# Side-chain swaps in a minibinder against an HTH arsR-type domain-containing protein

The target was an HTH arsR-type domain-containing protein.

Target sequence: MSLPHPTADQISLPIVLAVLGDPTRLSIVRYLASKEGVPMNCSKFLDLASKTNLSYHLAKLREAGVTRSEAVGTSRLITLRRDDLDKRFPGLLDSVIAAAESDKDLPAVGTAEAELSA

Starting binder: SSSDDDDDDDDDWLRFFARYMPALLIVLARLFEKQGDRKALRRLASYVSKANSPDAEKALEYIQEVLDS

The predicted pose of the binder on its target:
């Protein structure tokens, strides 16, 4: 049985916003968007979050309908559900990515008083 | 967690977007209008009324028109 994913119609705007309003998850989404839908092994995101926190962040993205997660062998492959998000919230994803790209001052999870290390 | 019990904990993502991506505020207002989520519009209006950016002013004007109609 695959992991649960909301259908496009079940994707909730407040939940998507809550999920995207986090520096770590936003960084994951930006990376996925730059890969044009190529499935990415979850290990590609370890520079953005610890292994434990990464699992939490990926689950939040999946449950919100932002990403799709698929177990393939020993790997977990992550893709962005761009078509579903664009259908439900036209312009939202592109606006978020464009805004995040032009504002390079986005704090990583490691603020001045914390460091983001593996 | 207990850190989420302040009076606007539903606005953590709103504070994030308003601070780092203010251009999204009008997009959010239009999306909340389409959802019919009037309480989200009021929360957004309250937050953006404290901001002094052109994007926040635009969003506030739009929200007020929607709420007054």
């Amino acid at each position: 049985m695959s992991l649960p994913h909301p259908t496009a119609d079940q994707i909730s705007l407040p939940i998507v916003l809550a999920v995207l309003g986090d520096p770590t998850r936003l960084s994951i989404v930006r990376y996925l968007a730059s890969k044009e839908g190529v499935p990415m092994n979850c290990s590609k995101f370890l520079d953005l979050a610890s292994k434990t926190n990464l699992s939490y962040h990926l689950a939040k993205l999946r449950e919100a309908g932002v990403t799709r997660s698929e177990a393939v062998g020993t790997s977990r492959l992550i893709t962005l559900r761009r078509d579903d998000l664009d259908k439900r919230f036209p312009g939202l994803l592109d606006s978020v990515i464009a805004a995040a790209e032009s504002d390079k001052d986005l704090p990583a999870v490691g603020t001045a008083e914390a460091e983001l290390s593996a | 967690s207990s850190s989420d019990d302040d009076d606007d904990d539903d606005d953590d993502w709103l504070r994030f977007f308003a601070r780092y991506m203010p251009a999204l505020l009008i997009v959010l207002a239009r999306l909340f209008e389409k959802q019919g989520d009037r309480k989200a519009l009021r929360r957004l209006a309250s937050y953006v009324s404290k901001a002094n950016s052109p994007d926040a002013e635009k969003a506030l004007e739009y929200i007020q028109e929607v709420l007054d109609s």

All structures and binding effects here were predicted rather than measured, and experiments might show something different.

## Step 1: p.Tyr20Arg

With p.Tyr20Arg present, the binder's predicted hold on the target tightened. Tyr20, in the binder's first helix, had rested against target Leu106 and Pro107. Arg20 instead formed a salt bridge with Asp103 in a target loop. Pairing opposite charges apparently outweighed the lost packing, which included binder Phe16 against target Leu106 and binder Met21 against target Val96. This variant became the template, the design on which further swaps were made.

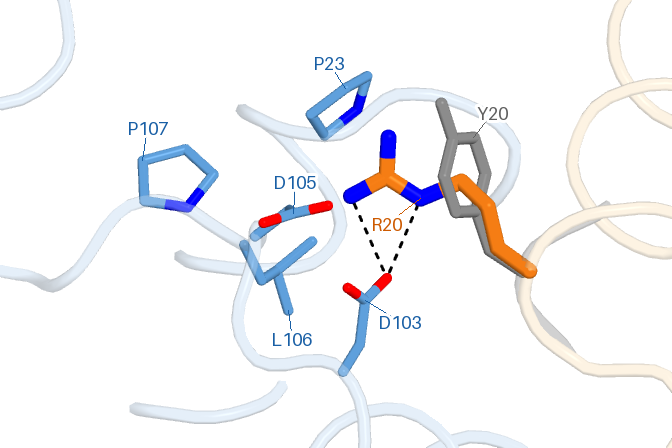
The p.Tyr20Arg swap, with the old side chain gray, the new one orange, and target Pro23, Asp103, Asp105, Leu106 and Pro107 blue. Each close-up shows one of several predicted models, with close polar atoms joined by dashes; the text counts only contacts that most of the models share.

## Step 2: p.Leu31Asn

As for p.Leu31Asn, modelled binding was essentially unaffected. Leu31, in the binder's second helix, had touched target Leu13, Phe89 and Leu92, of which the polar asparagine kept only Phe89. Meanwhile, binder Val27, Lys34 and Gln35 picked up contacts with target Leu92, Pro90 and Phe89, respectively, which may have offset the loss. The template kept Leu31.

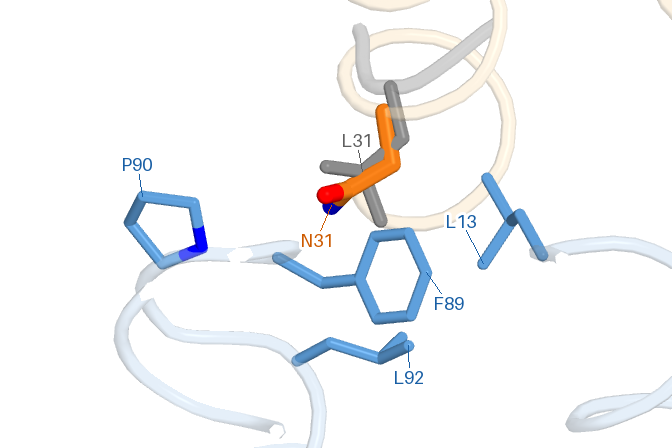
The p.Leu31Asn swap beside target Leu13, Phe89, Pro90 and Leu92.

## Step 3: p.Ser3Asp

The p.Ser3Asp variant was about level with the template in predicted binding. Neither serine nor aspartate made lasting contact with the target from this loop near the binder's amino terminus, so the added charge presumably had nothing to pair with. The swap was not kept.

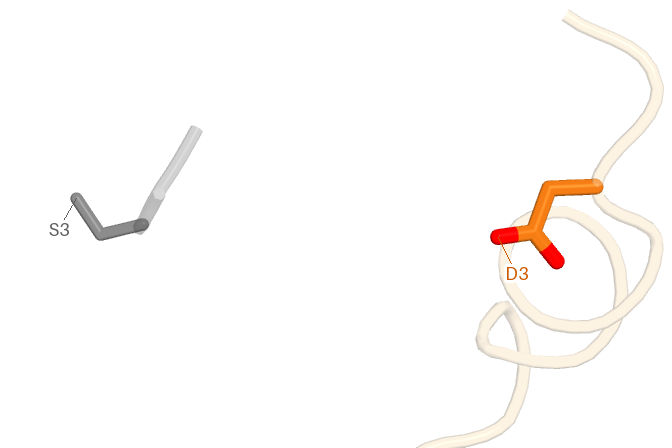
The p.Ser3Asp swap, with the old binder overlaid on the new pose and no target residue near enough to draw.

## Step 4: p.Phe17Met and p.Lys34Ile

With p.Phe17Met and p.Lys34Ile, the binder's predicted engagement with the target faded. Phe17 in the binder's first helix had lain against target Leu17, Leu20 and Gly21, whereas Lys34 in its second helix had only grazed target Pro90. The variant could not be placed reliably, leaving its contacts unknown. Trading a rigid ring for a flexible chain was a plausible cause, but the swaps were not tested separately. Both were dropped.

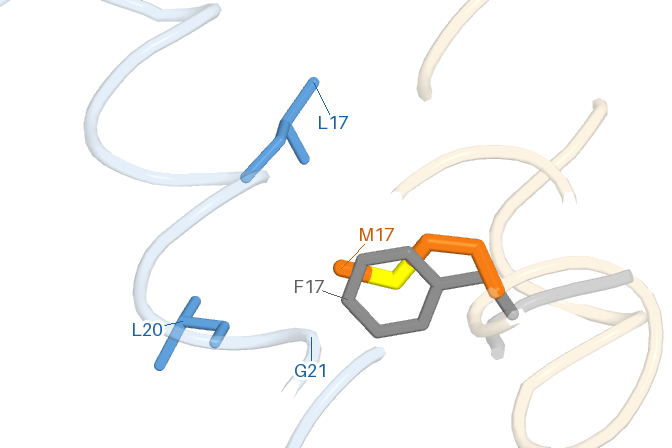
The p.Phe17Met swap with target Leu17, Leu20 and Gly21.

## Step 5: p.Phe16Gly

When p.Phe16Gly went ahead, the template was predicted to be the better binder by far. Phe16, in the binder's first helix, had covered target Gly21, Asp22, Pro23 and Leu26. No dependable bound arrangement emerged for the variant. Glycine has no side chain to cover that surface and also tends to destabilize helices, so either effect could have contributed. The template retained Phe16.

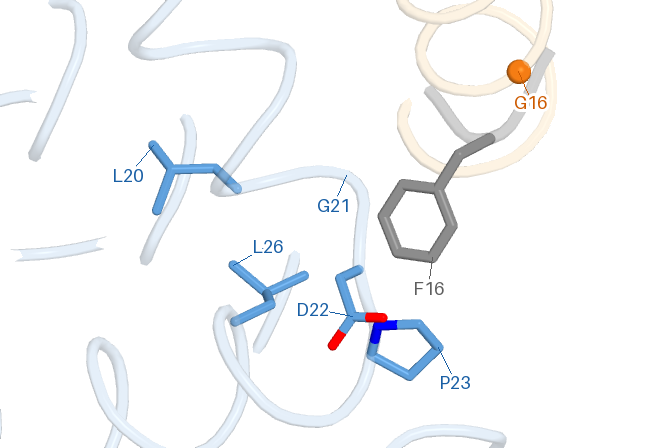
The p.Phe16Gly swap with target Leu20, Gly21, Asp22, Pro23 and Leu26.

## Step 6: p.Phe17Ala

With p.Phe17Ala present, the binder's computed hold loosened greatly. The swap removed the ring that had met target Leu17, Leu20 and Gly21, and the variant's position on the target was uncertain. Because alanine suits helices well, lost hydrophobic packing seemed a likelier explanation than a disrupted helix. Phe17 stayed in the template.

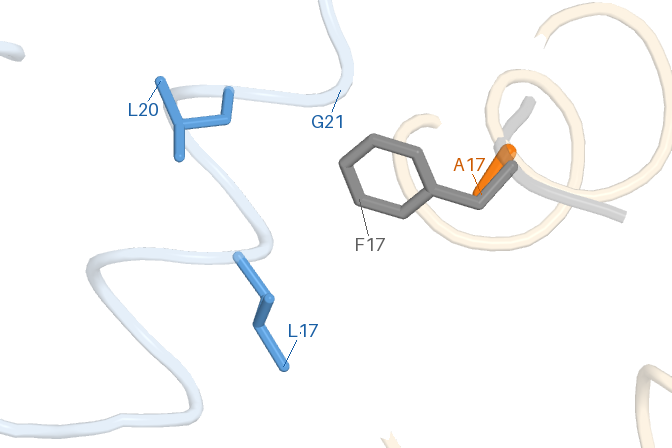
The p.Phe17Ala swap with target Leu17, Leu20 and Gly21.

## Step 7: p.Leu24Val and p.Ile26Leu

In the case of p.Leu24Val with p.Ile26Leu, predicted binding improved. Both positions lay in the binder's second helix. Val24 sat against target Ser95 and Val96 just as leucine had, while binder position 26 made no persistent target contact before or after. The contacts therefore did not explain the gain, and neither swap could be credited alone. Both entered the template.

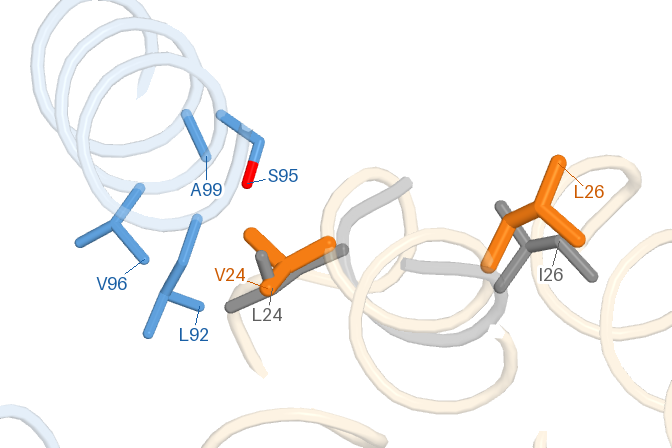
The p.Leu24Val and p.Ile26Leu swaps with target Leu92, Ser95, Val96 and Ala99.

## Step 8: p.Arg20Tyr

The p.Arg20Tyr variant was predicted to be a much weaker binder than the template. The restored tyrosine only brushed target Asp103, where arginine had made a salt bridge, and a contact gained between binder Val27 and target Leu92 did not compensate. This reversal supported the inference from step 1 that a positive charge suited this acidic loop better than a neutral ring. Arg20 remained in the template.

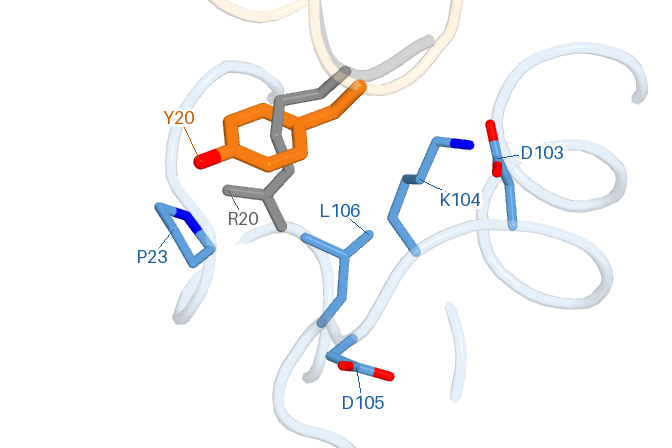
The p.Arg20Tyr swap near target Pro23, Asp103, Lys104, Asp105 and Leu106.

## Step 9: p.Trp13Ala

The p.Trp13Ala variant's modelled engagement with the target intensified. Trp13, in the binder's first helix, had leaned on target Leu17 and Ala18. Alanine kept only the Leu17 contact, while binder Val27 gained one with target Leu92. The bulky indole may have hindered close seating against the target helix, or alanine may have steadied the binder's own helix; the contacts alone did not settle this. Ala13 joined the template.

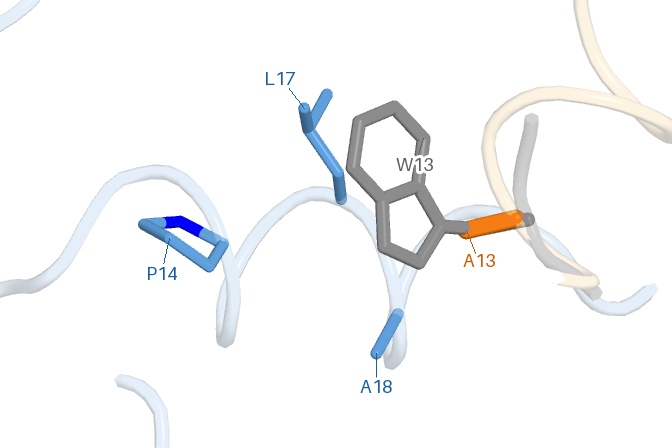
The p.Trp13Ala swap beside target Pro14, Leu17 and Ala18.

## Step 10: p.Leu31Asn and p.Val48Ala

Once p.Leu31Asn and p.Val48Ala went ahead, the template was outperformed in predicted binding. Binder Asn31 again gave up target Leu13 and Leu92 and kept Phe89, but this time it also hydrogen-bonded to the backbone of target Pro90. Position 48, in the binder's third helix, had no stable target contact with either side chain. Elsewhere, a contact between binder Met21 and target Val96 lapsed.

Loops often leave backbone carbonyls free to accept a hydrogen bond from an amide, so the new bond may have helped. However, p.Leu31Asn alone had been neutral in step 2, and the difference could have come from p.Val48Ala or from the swaps adopted in between. Both new swaps were carried forward.

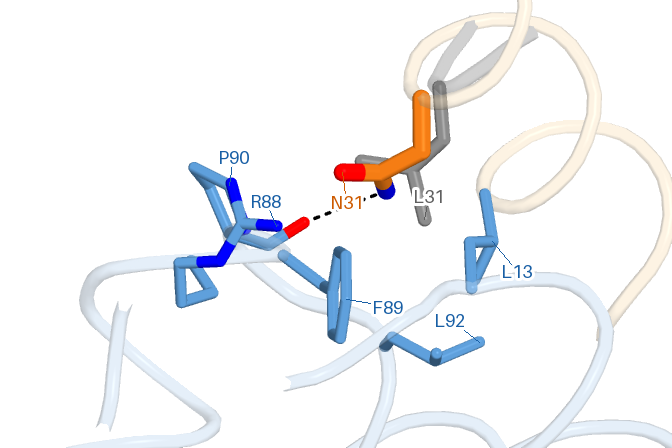
The p.Leu31Asn swap with target Leu13, Arg88, Phe89, Pro90 and Leu92.

## Step 11: p.Leu14Trp and p.Asn31Ile

With p.Leu14Trp and p.Asn31Ile present, the binder's expected hold loosened sharply. Leu14 in its first helix had skimmed target Leu17, and tryptophan found no lasting contact. Binder Ile31 touched target Leu13 and Phe89, but its side chain could not hydrogen-bond to Pro90. Binder Ala13, Val27 and Gln35 also lost their respective contacts with target Leu17, Ser95 and Leu13. This suggested a wider disturbance of the fit, which either swap might have caused. Neither was kept.

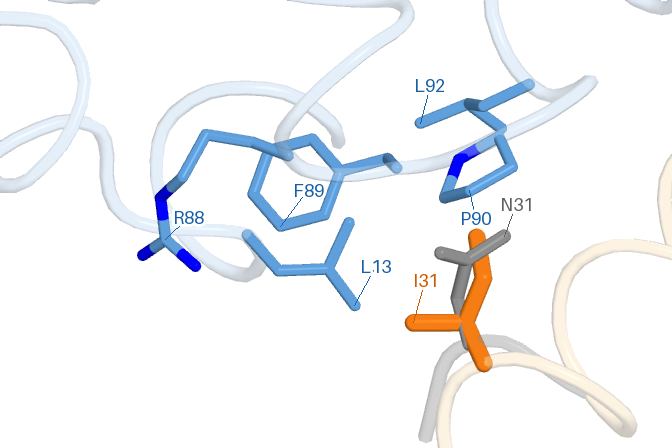
The p.Asn31Ile swap with target Leu13, Arg88, Phe89, Pro90 and Leu92.

## Step 12: p.Phe16Leu

As for p.Phe16Leu, computed binding suffered badly. Binder Phe16 had spanned target Gly21, Pro23 and Leu26, whereas leucine reached only Gly21. Leucine is both hydrophobic and comfortable in a helix, so this result, alongside the glycine swap, suggested that the site depended on the reach and broad face of the ring. The template was unchanged.

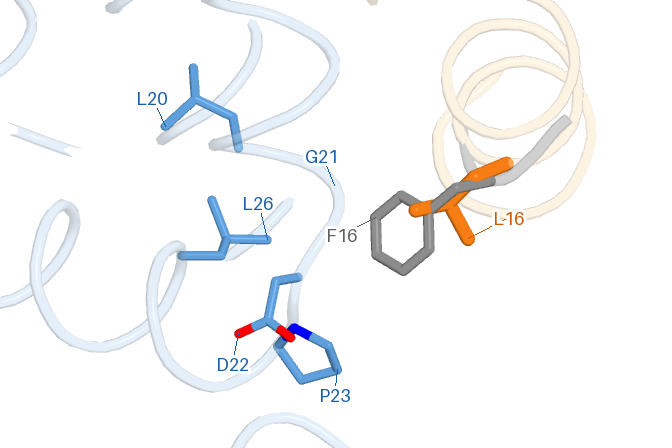
The p.Phe16Leu swap with target Leu20, Gly21, Asp22, Pro23 and Leu26.

## Step 13: p.Arg20Gly

The p.Arg20Gly variant was modelled as a weaker binder than the template. The salt bridge to target Asp103 disappeared and glycine made no regular contact, although binder Phe17 gained one with target Val96. The penalty was milder than for tyrosine in step 8, albeit on a different template. Loss of the charge pair was common to both and probably mattered in each. The template kept Arg20.

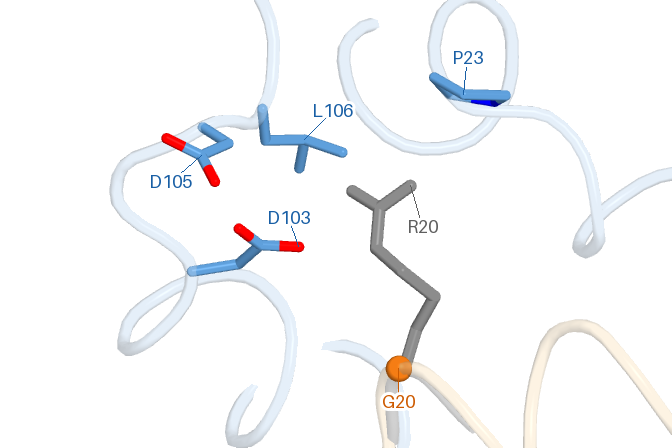
The p.Arg20Gly swap near target Pro23, Asp103, Asp105 and Leu106.

## Step 14: p.Asp10Val and p.Leu28Ile

With p.Asp10Val and p.Leu28Ile, predicted engagement with the target intensified. Asp10 in the binder's first helix had lacked a consistent partner, but valine settled against target Pro14. In the second helix, binder Ile28 kept leucine's contact with target Leu17 and lost the one with Leu92. Binder Met21 also reached target Asp103, while binder Val24 left target Ser95. Valine against the proline ring plausibly extended the nonpolar interface, though its contribution was not isolated. Both swaps passed into the template.

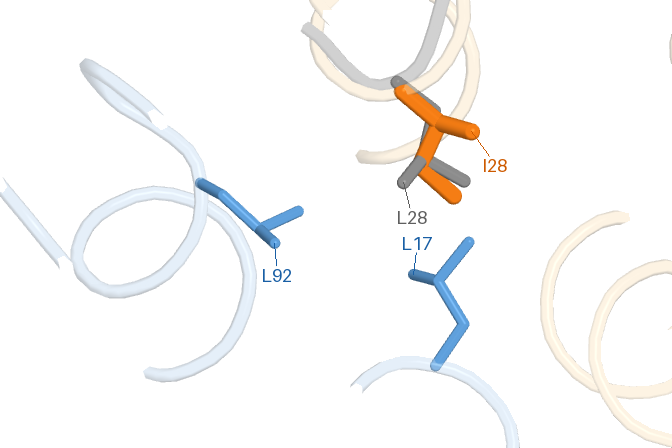
The p.Leu28Ile swap with target Leu17 and Leu92.

## Step 15: p.Phe16Thr and p.Asn31Leu

When p.Phe16Thr and p.Asn31Leu were made together, the template remained the better predicted binder. Binder Thr16 scarcely reached target Gly21 and lost Pro23 and Leu26. Binder Leu31 recovered target Leu13 and Leu92 alongside Phe89, at the cost of the hydrogen bond to Pro90. Binder Ala13 also parted from target Leu17, and binder Met21 from target Ala100 and Asp103. The decline was smaller than with the other swaps of Phe16, perhaps because the leucine's packing partly compensated, but the effects could not be separated. Both swaps were set aside.

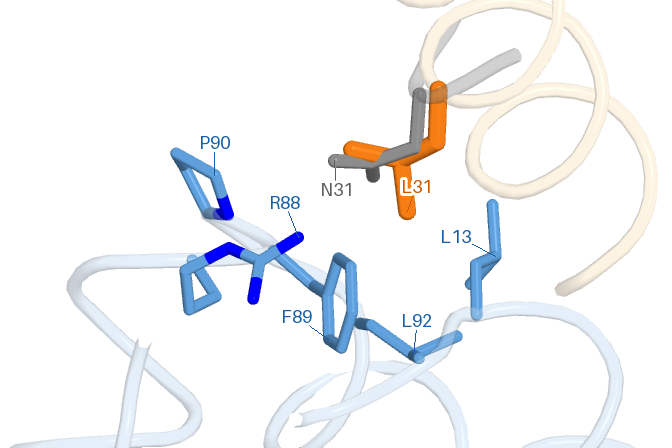
The p.Asn31Leu swap with target Leu13, Arg88, Phe89, Pro90 and Leu92.

## Step 16: p.Arg20Leu and p.Met21Leu

With p.Arg20Leu and p.Met21Leu present, the binder's predicted hold loosened. Binder Leu20 made only glancing contact with target Asp103 in place of the salt bridge. Met21, in the loop between the binder's first two helices, had nestled among target Leu26, Ala99, Ala100 and Asp103; the branched leucine met Ala99 and Leu106 instead. The missing charge fitted the earlier results at position 20, though losing methionine's flexible reach may also have counted. Neither swap was adopted.

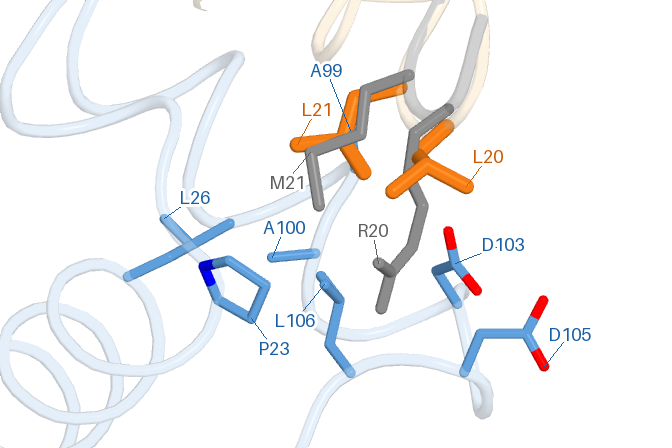
The p.Arg20Leu and p.Met21Leu swaps with target Pro23, Leu26, Ala99, Ala100, Asp103, Asp105 and Leu106.

## The final design

The best design was the template from step 14, which was predicted to bind far better than the starting binder and had a confidently modelled interface. It carried p.Asp10Val, p.Trp13Ala, p.Tyr20Arg, p.Leu24Val, p.Ile26Leu, p.Leu28Ile, p.Leu31Asn and p.Val48Ala.

Final binder: SSSDDDDDDVDDALRFFARRMPAVLLVIARNFEKQGDRKALRRLASYASKANSPDAEKALEYIQEVLDS

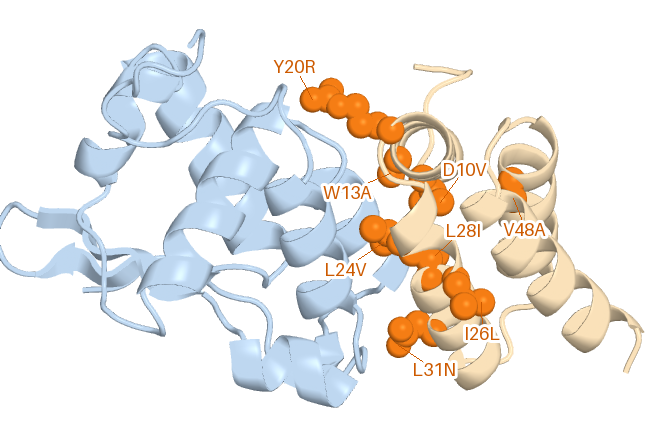
The whole final complex, with the target pale blue, the binder pale orange and the side chains that differ from the start shown as orange spheres.

## What the target wanted from a binder

The predictions most clearly favored phenylalanines at binder positions 16 and 17, covering the target surface from Leu17 to Leu26, and arginine at binder position 20, paired with target Asp103. Bulk was not useful everywhere, since alanine was preferred to tryptophan at binder position 13, opposite target Leu17.

The remaining preferences were less certain, resting on paired swaps or on contacts alone. The favored design placed binder Met21 against target Leu26, Ala99 and Ala100, and the compact, nonpolar Val10, Val24 and Ile28 against target Pro14, Val96 and Leu17, respectively. Binder Asn31 offered a hydrogen bond to the backbone of target Pro90, although leucine did about as well in the only direct comparison. Binder Val27 lay against target Leu92, and binder Phe32 and Gln35 against target Leu13, but these were never varied.

The predictions argued against shrinking the phenylalanine at binder position 16 or 17, neutralizing position 20, or combining tryptophan at 14 with isoleucine at 31. Overall, they favored a hydrophobic face anchored by aromatic rings, with smaller side chains around them and a positive charge facing the target's acidic loop.